# A minibinder for a Bizionia paragorgiae prophage protein

A lone phenylalanine sits on a loop at the edge of this site, beside a long helix that carries both hydrophobic and charged side chains. The target is a prophage protein from Bizionia paragorgiae, possibly just one domain of it, and the binder is a 66-residue minibinder that meets it mainly through helices 1 and 3.

Target sequence: MSNLNRKQALVPKMYCRFFGHQYQVSKQVTEFVYEYKCCKCKKEVTTNSKGGLTELTTQSREINAVLEHIHYRRQLKIKGAPIAE

Starting binder: SDEEEEEVLLEIARILLAYLRSPDGNGEAVIREVEEIARKHRVSSIRYKIMISLFKDYVEDLRRAG

All structures and changes in binding here come from prediction, not measurement. Each variant is made from the running best and compared with it, beginning with the starting binder.

## The end of helix 1 and the face of helix 3

L20Y replaces a leucine on binder helix 1 that lies against the target's His69 and Ile70. The change is predicted to diminish binding sharply. The variant cannot be placed on the target with confidence, so its contacts are unknown. A rigid phenol ring may fit poorly where a branched aliphatic side chain sat.

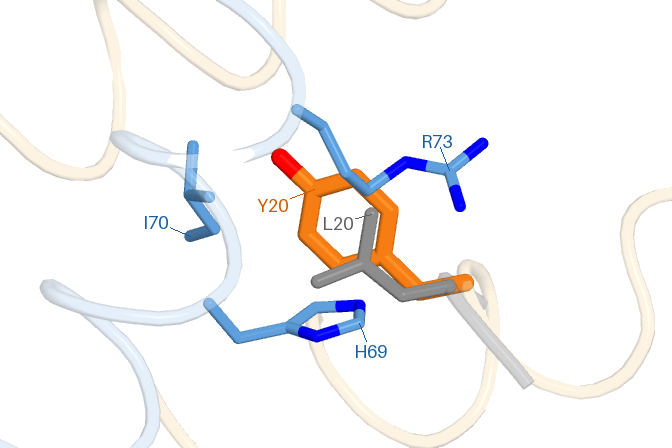
L20Y beside target His69, Ile70 and Arg73, with the old side chain in gray, the new one in orange and target residues in blue. Dashes in these pictures mark polar contacts in a single prediction; the discussion ignores those that don't recur across predictions.

The next variant combines L17R, R47K and D57A. On helix 1, Leu17 touches target Val66. On helix 3, Arg47 rests on target Val33 and Leu67 and hydrogen-bonds to Ser60 and Asn64, while Asp57 forms a salt bridge with target Arg74. Predicted binding is improved, and this becomes the running best.

Arg17 keeps the Val66 contact and adds a salt bridge to target Glu62. Lys47 retains Val33, Leu67 and Asn64, but trades Ser60 for hydrogen bonds to target Thr46 and the backbone of Thr47. Ala57 still touches Arg74, without the charge pair, and binder Glu6 loses its hydrogen bonds to Ser60. The new polar contacts plausibly outweigh the losses, though no single change can be credited.

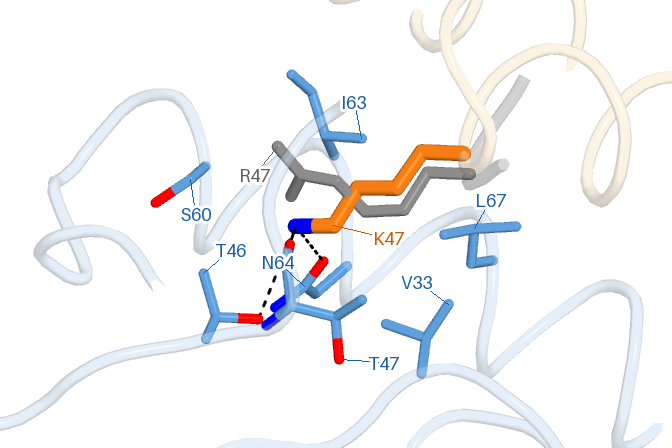
R47K among target Val33, Thr46, Thr47, Ser60, Asn64 and Leu67.

D2E, L20M, M51R and D61Q come together. Binder Asp2 grazes target Ser49, and Leu20 adds a backbone hydrogen bond with Arg73 to its His69 and Ile70 contacts. Met51 covers target Leu67, while Asp61 touches Lys77 and pairs with Arg74. This is a far poorer predicted binder, with no dependable placement. Putting a charge against Leu67 and removing the acid beside Arg74 are both plausible costs.

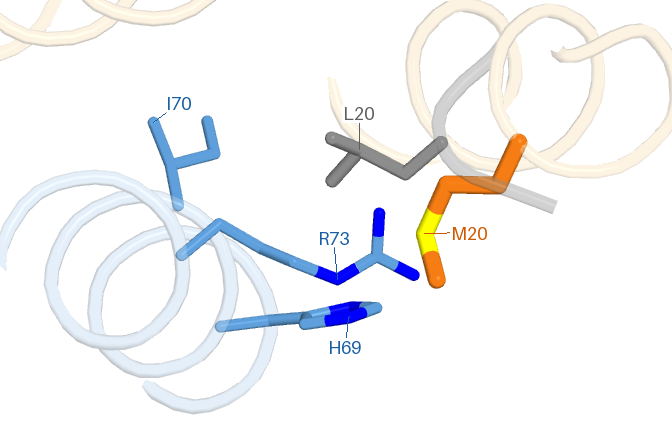
L20M, overlaid on the earlier pose, near target His69, Ile70 and Arg73.

## Around target Ile63, Val66 and Leu67

L9Y alters the helix 1 leucine that leans on target Ile63. Predicted binding is greatly reduced, and the binder's position becomes uncertain. Since this is the only change, it suggests that position 9 has little room for a large ring with a polar tip.

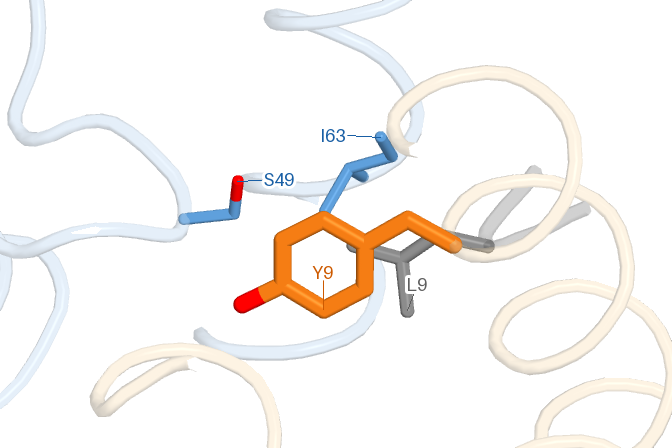
L9Y with target Ser49 and Ile63.

A13Q, K47F and L54E touch both contacting helices. Binder Ala13 sits against target Ile63 and Val66, Lys47 bonds to Thr46, Thr47 and Asn64, and Leu54 rests on His71. The variant is predicted to bind much worse, and no reliable complex emerges. Phenylalanine cannot supply the lysine's hydrogen bonds, and glutamine may crowd the space that alanine fills, but the effects cannot be separated.

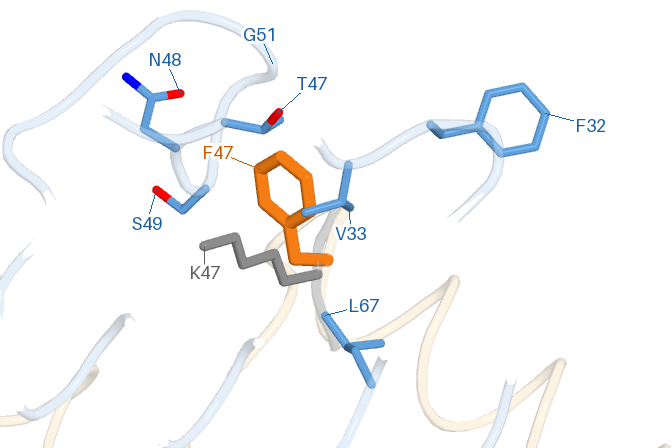
K47F, overlaid on the earlier pose, near target Phe32, Val33, Thr47, Ser49 and Leu67.

## The edges of helix 1

L20H returns to the binder leucine beside target His69 and Ile70. Predicted binding is reduced. His20 touches both residues and gains a hydrogen bond to His69, but the backbone bond to Arg73 goes. Elsewhere, binder Leu54 gains Arg74, while Ile46 loses Ser49, Phe55 loses Ile70 and Tyr58 loses its hydrogen bond to Arg73. As with tyrosine, a polar ring seems to suit this spot less well than leucine, perhaps because it shifts the neighbouring helix.

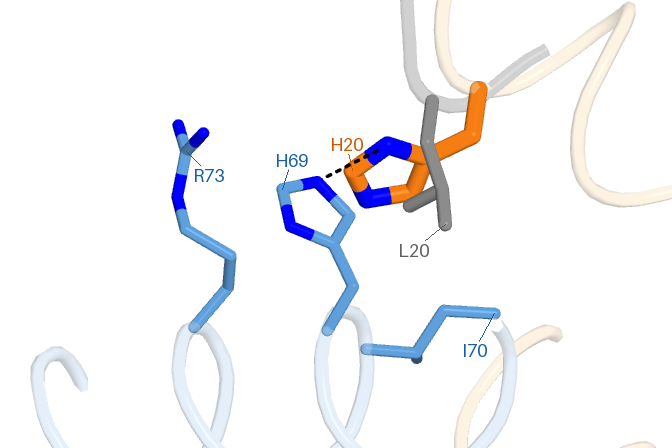
L20H next to target His69, Ile70 and Arg73.

E7N changes a binder glutamate that only brushes target Gln59. Predicted binding is essentially unchanged, and the change is not kept. Asn7 does hydrogen-bond to Gln59, but a bond at an exposed edge probably gains little over bonding to water.

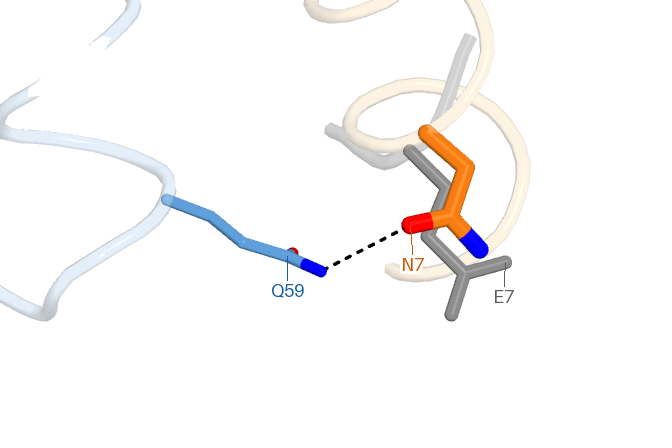
E7N and target Gln59.

## Across both binder helices

In the variant with E6Q, F55K and L62W, the outgoing Glu6 lies against target Ser60 and Ile63, Phe55 against Ile70, and Leu62 just within reach of Lys77. The set is predicted to diminish binding severely, leaving the arrangement of the two chains unresolved. One possible cause is Lys55, which replaces a hydrophobic partner of Ile70 with a charge and brings it near the target's basic residues.

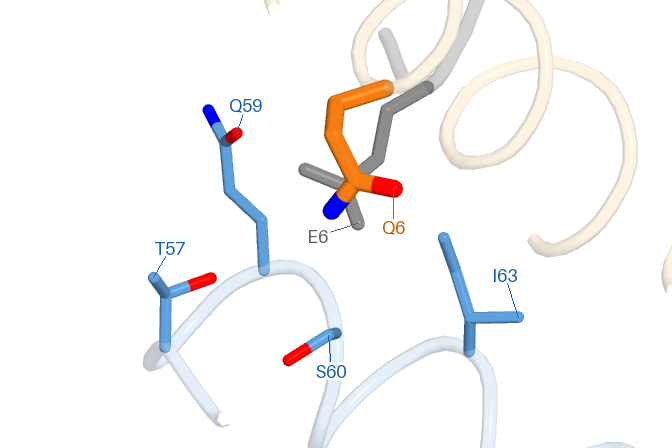
E6Q with target Thr57, Gln59, Ser60 and Ile63.

Next come D2Q, L10N, R14K and D61E. Binder Asp2 skims target Ser49, Leu10 nestles among Gln59, Glu62 and Ile63, Arg14 pairs with Glu62, and Asp61 pairs with Arg74. The result is a much poorer predicted binder, without a trustworthy pose. R14K and D61E preserve charge, so suspicion falls more naturally on L10N, which puts a small polar amide into a well-packed position.

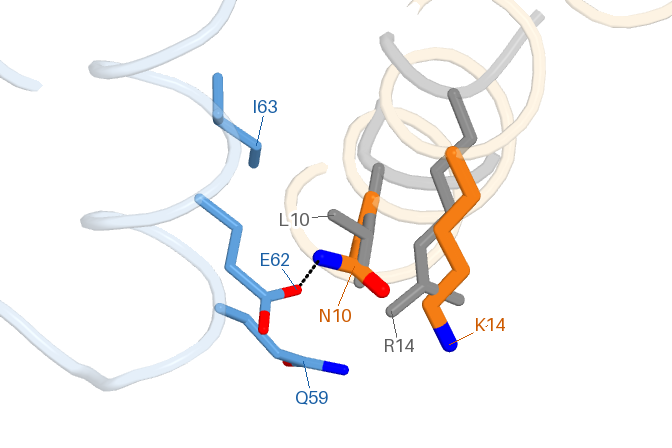
L10N and R14K facing target Gln59, Glu62 and Ile63.

E6I, L20K and D61G replace the binder's partners for target Ser60 and Ile63, for His69 and Ile70, and for Arg74 and Lys77, respectively. Predicted binding is strongly reduced, and the model cannot settle on a complex. Adding a lysine while deleting an aspartate makes the binder more positive opposite an already positive surface. Glycine may also loosen helix 3.

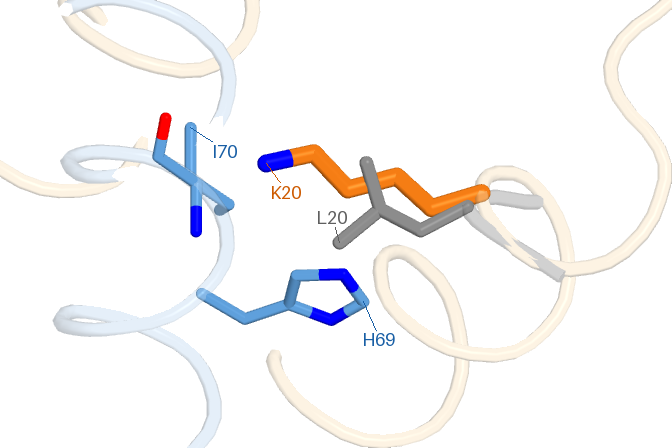
L20K, overlaid on the earlier pose, by target His69 and Ile70.

L9Y, L10Y and A13V enlarge three neighbours on binder helix 1. All three original residues touch target Ile63, with Leu10 also reaching Gln59 and Glu62, and Ala13 reaching Val66. This variant is predicted to bind far worse and has no well-defined position. Crowding is a likely explanation, but L9Y alone has a similarly large effect, so little can be concluded about the other two changes.

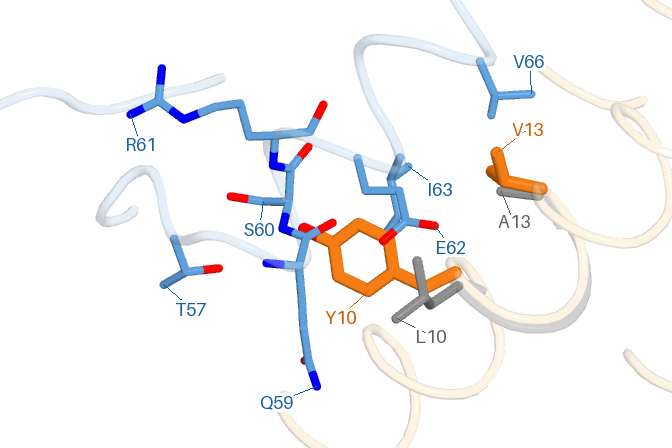
L10Y and A13V, overlaid on the earlier pose, along target Gln59, Glu62, Ile63 and Val66.

## Target Arg73, Arg74 and Lys77, and the binder's N-terminus

Y58E replaces a helix 3 tyrosine that lies against target Arg73 and hydrogen-bonds to it. The change is predicted to boost binding and joins the running best.

Glu58 still rests on Arg73 and now forms salt bridges with Arg73, Arg74 and Lys77. Binder Glu6 gains a hydrogen bond to Thr57 and Leu54 gains contact with Arg74, while Leu20 leaves His69 and Phe55 leaves Ile70. The likely source of the gain is charge complementarity, with one carboxylate reaching into a cluster of positive side chains.

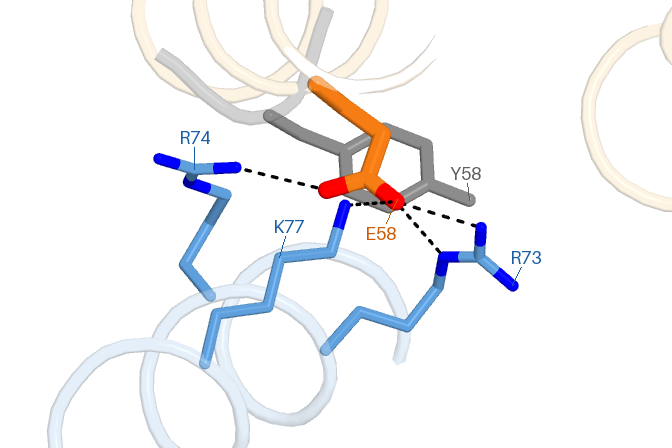
Y58E facing target Arg73, Arg74 and Lys77.

E3R reverses the charge of a residue near the binder's N-terminus that has no lasting contact with the target. Predicted binding stays about level, and the running best stands. Arg3 finds no steady partner either, which probably explains why its charge matters so little.

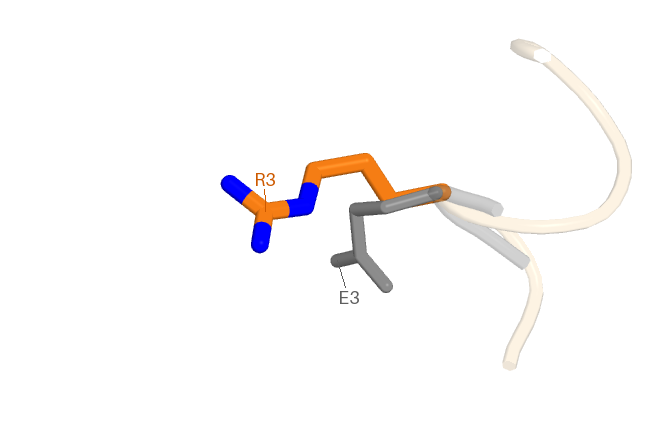
E3R, with no target residue near enough to be drawn.

E7W, R17L, L54T and E58D are made together. Binder Glu7 lightly touches target Gln59, Arg17 meets Glu62 and Val66, Leu54 lies on His71 and Arg74, and Glu58 bridges to the basic cluster. Predicted binding is reduced by a wide margin.

Trp7 settles against Gln59, which binder Leu10 no longer touches. Leu17 keeps Val66 but gives up the salt bridge, and Thr54 exchanges His71 for Ile70. Asp58 only grazes Ile70 and Arg74, with all its salt bridges gone. Aspartate is one methylene shorter than glutamate, so reach may matter as much as charge here, although the other changes could share responsibility.

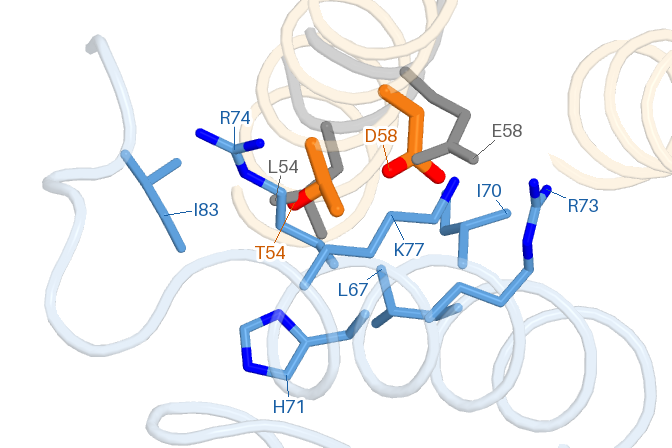
E58D and L54T near target Ile70, His71, Arg73, Arg74 and Lys77.

## From the target's loops along its helix

E6K, L10G and I50F form the next variant. Binder Glu6 hydrogen-bonds to target Thr57 and touches Gln59, Ser60 and Ile63. Leu10 fits against Gln59, Glu62 and Ile63, and Ile50 against Phe32 and Leu67. The combination is predicted to diminish binding greatly, and its placement is unreliable. Glycine removes the leucine's packing and may destabilize helix 1, while phenylalanine could be too large for the space beside Phe32.

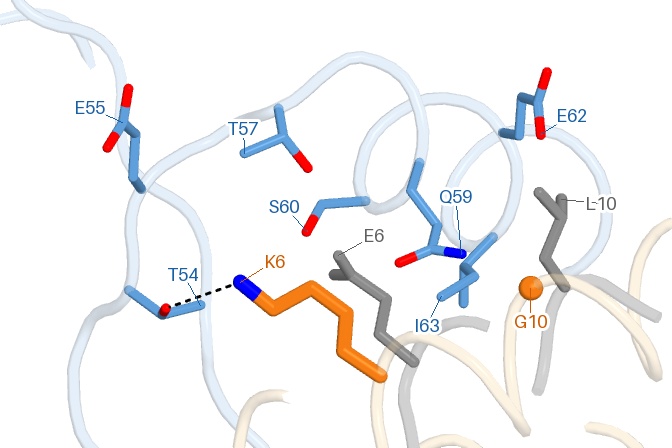
E6K and L10G near target Thr57, Gln59, Ser60, Glu62 and Ile63.

R14K, L20D and E58M alter the binder's salt bridge to target Glu62, its contact with Ile70 and its links to the basic cluster. The variant is a far poorer predicted binder. Lys14 now scarcely reaches Glu62, and Met58 makes only glancing contact with Arg73. Asp20 gains a hydrogen bond to His69 and a salt bridge to Arg73 but leaves Ile70. Those new bonds apparently cannot repay the lost packing and the salt bridges lost at positions 14 and 58.

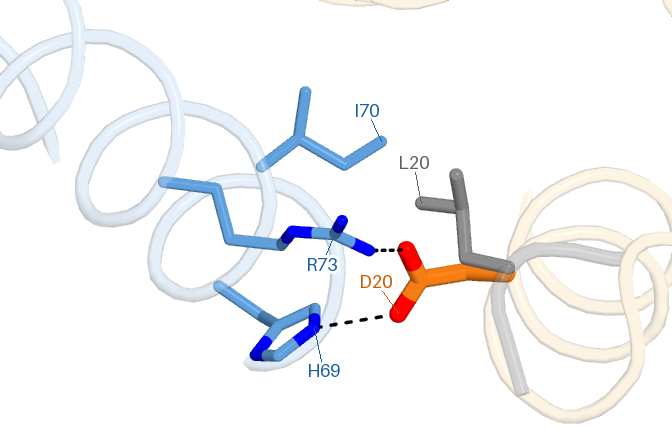
L20D with target His69, Ile70 and Arg73.

## The start of helix 1 and the end of helix 3

E6R replaces the binder glutamate that bonds to target Thr57 and touches Gln59, Ser60 and Ile63. Predicted binding is about the same, so the running best is retained. Arg6 lies against Gln59 and hydrogen-bonds to it, giving up the other contacts. This looks like an even exchange on a mostly polar patch that accepts either charge.

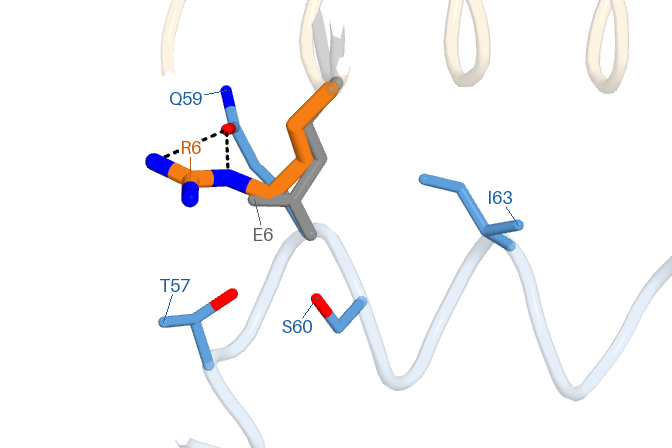
E6R among target Thr57, Gln59, Ser60 and Ile63.

D2E, E3R, E6R and G66S change both ends of the binder. Asp2, Glu3 and Gly66 have no persistent target contacts, while Glu6 meets Thr57, Gln59, Ser60 and Ile63. This variant is predicted to bind better, and all four changes are carried forward.

Glu2 hydrogen-bonds to target Thr54, and Arg6 again engages Gln59. Arg3 and Ser66 have no steady partners. Because E3R and E6R are each roughly neutral alone, the longer reach of Glu2 is an appealing explanation, but G66S or the combination could also be responsible.

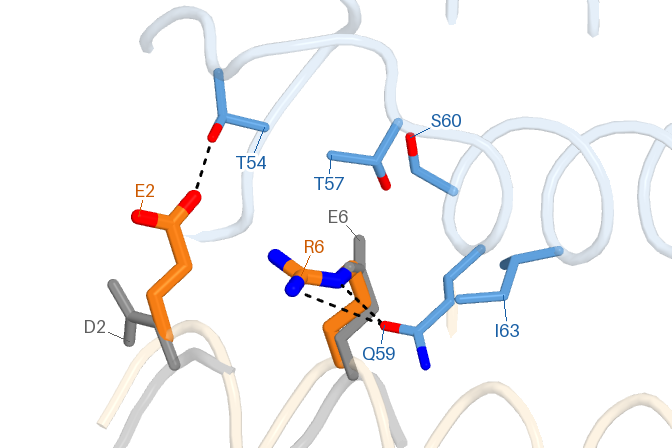
E6R and D2E near target Thr54, Thr57, Gln59, Ser60 and Ile63.

D61E lengthens the helix 3 acid that pairs with target Arg74 and touches Lys77. Predicted binding is effectively unchanged, and Asp61 stays. Glu61 keeps the Lys77 contact but loses the salt bridge. The loss may cost little because binder Glu58 also pairs with Arg74.

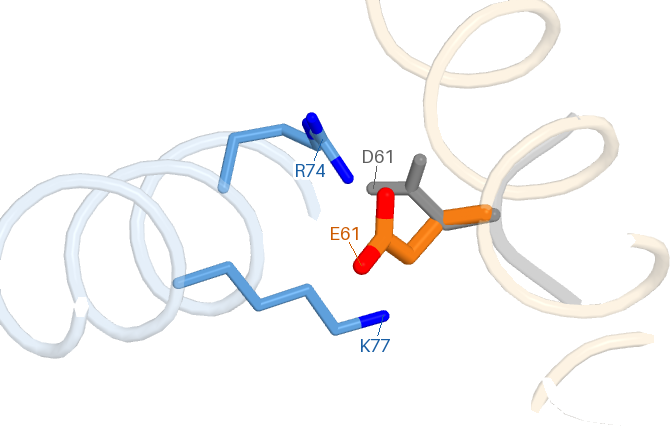
D61E beside target Arg74 and Lys77.

## What the target wants from a binder

The best design overall carries D2E, E3R, E6R, L17R, R47K, D57A, Y58E and G66S. It is predicted to bind far better than the starting binder, and its interface is modelled with confidence.

Final binder: SEREEREVLLEIARILRAYLRSPDGNGEAVIREVEEIARKHRVSSIKYKIMISLFKAEVEDLRRAS

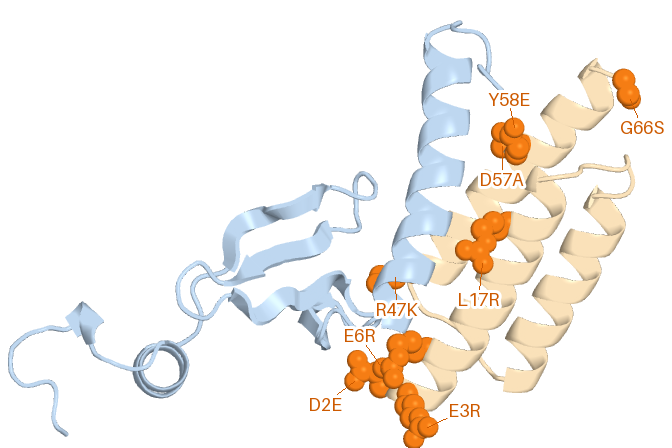
The final complex, with the target in pale blue, the binder in pale orange and side chains that differ from the start as orange spheres.

The predictions favor a closely fitted hydrophobic strip along the target helix. Binder Leu9 and Leu10 cover Ile63, the small Ala13 meets Val66, and Leu20 meets Ile70. From helix 3, Ile50 and Met51 cover Leu67, with Ile50 also against Phe32, and Leu54 rests on His71 and Arg74. Leucine is preferred to tyrosine at position 9, and to tyrosine or histidine at 20. Evidence for the rest of the strip comes only from combined changes.

Around that strip, the predictions favor complementary charges with enough reach. The clearest case is glutamate at binder position 58, facing target Arg73, Arg74 and Lys77, with either acid accepted at 61. Arginines at 14 and 17 pair with target Glu62, and Lys47 bonds to Thr46, Thr47 and Asn64, though none is tested alone. Binder positions 3, 6 and 7 tolerate the polar swaps made singly, and Glu2 may help by reaching Thr54.

The predictions weigh against adding bulk or polar groups within the strip, shortening or neutralizing Glu58, and giving up hydrophobic packing for a new hydrogen bond.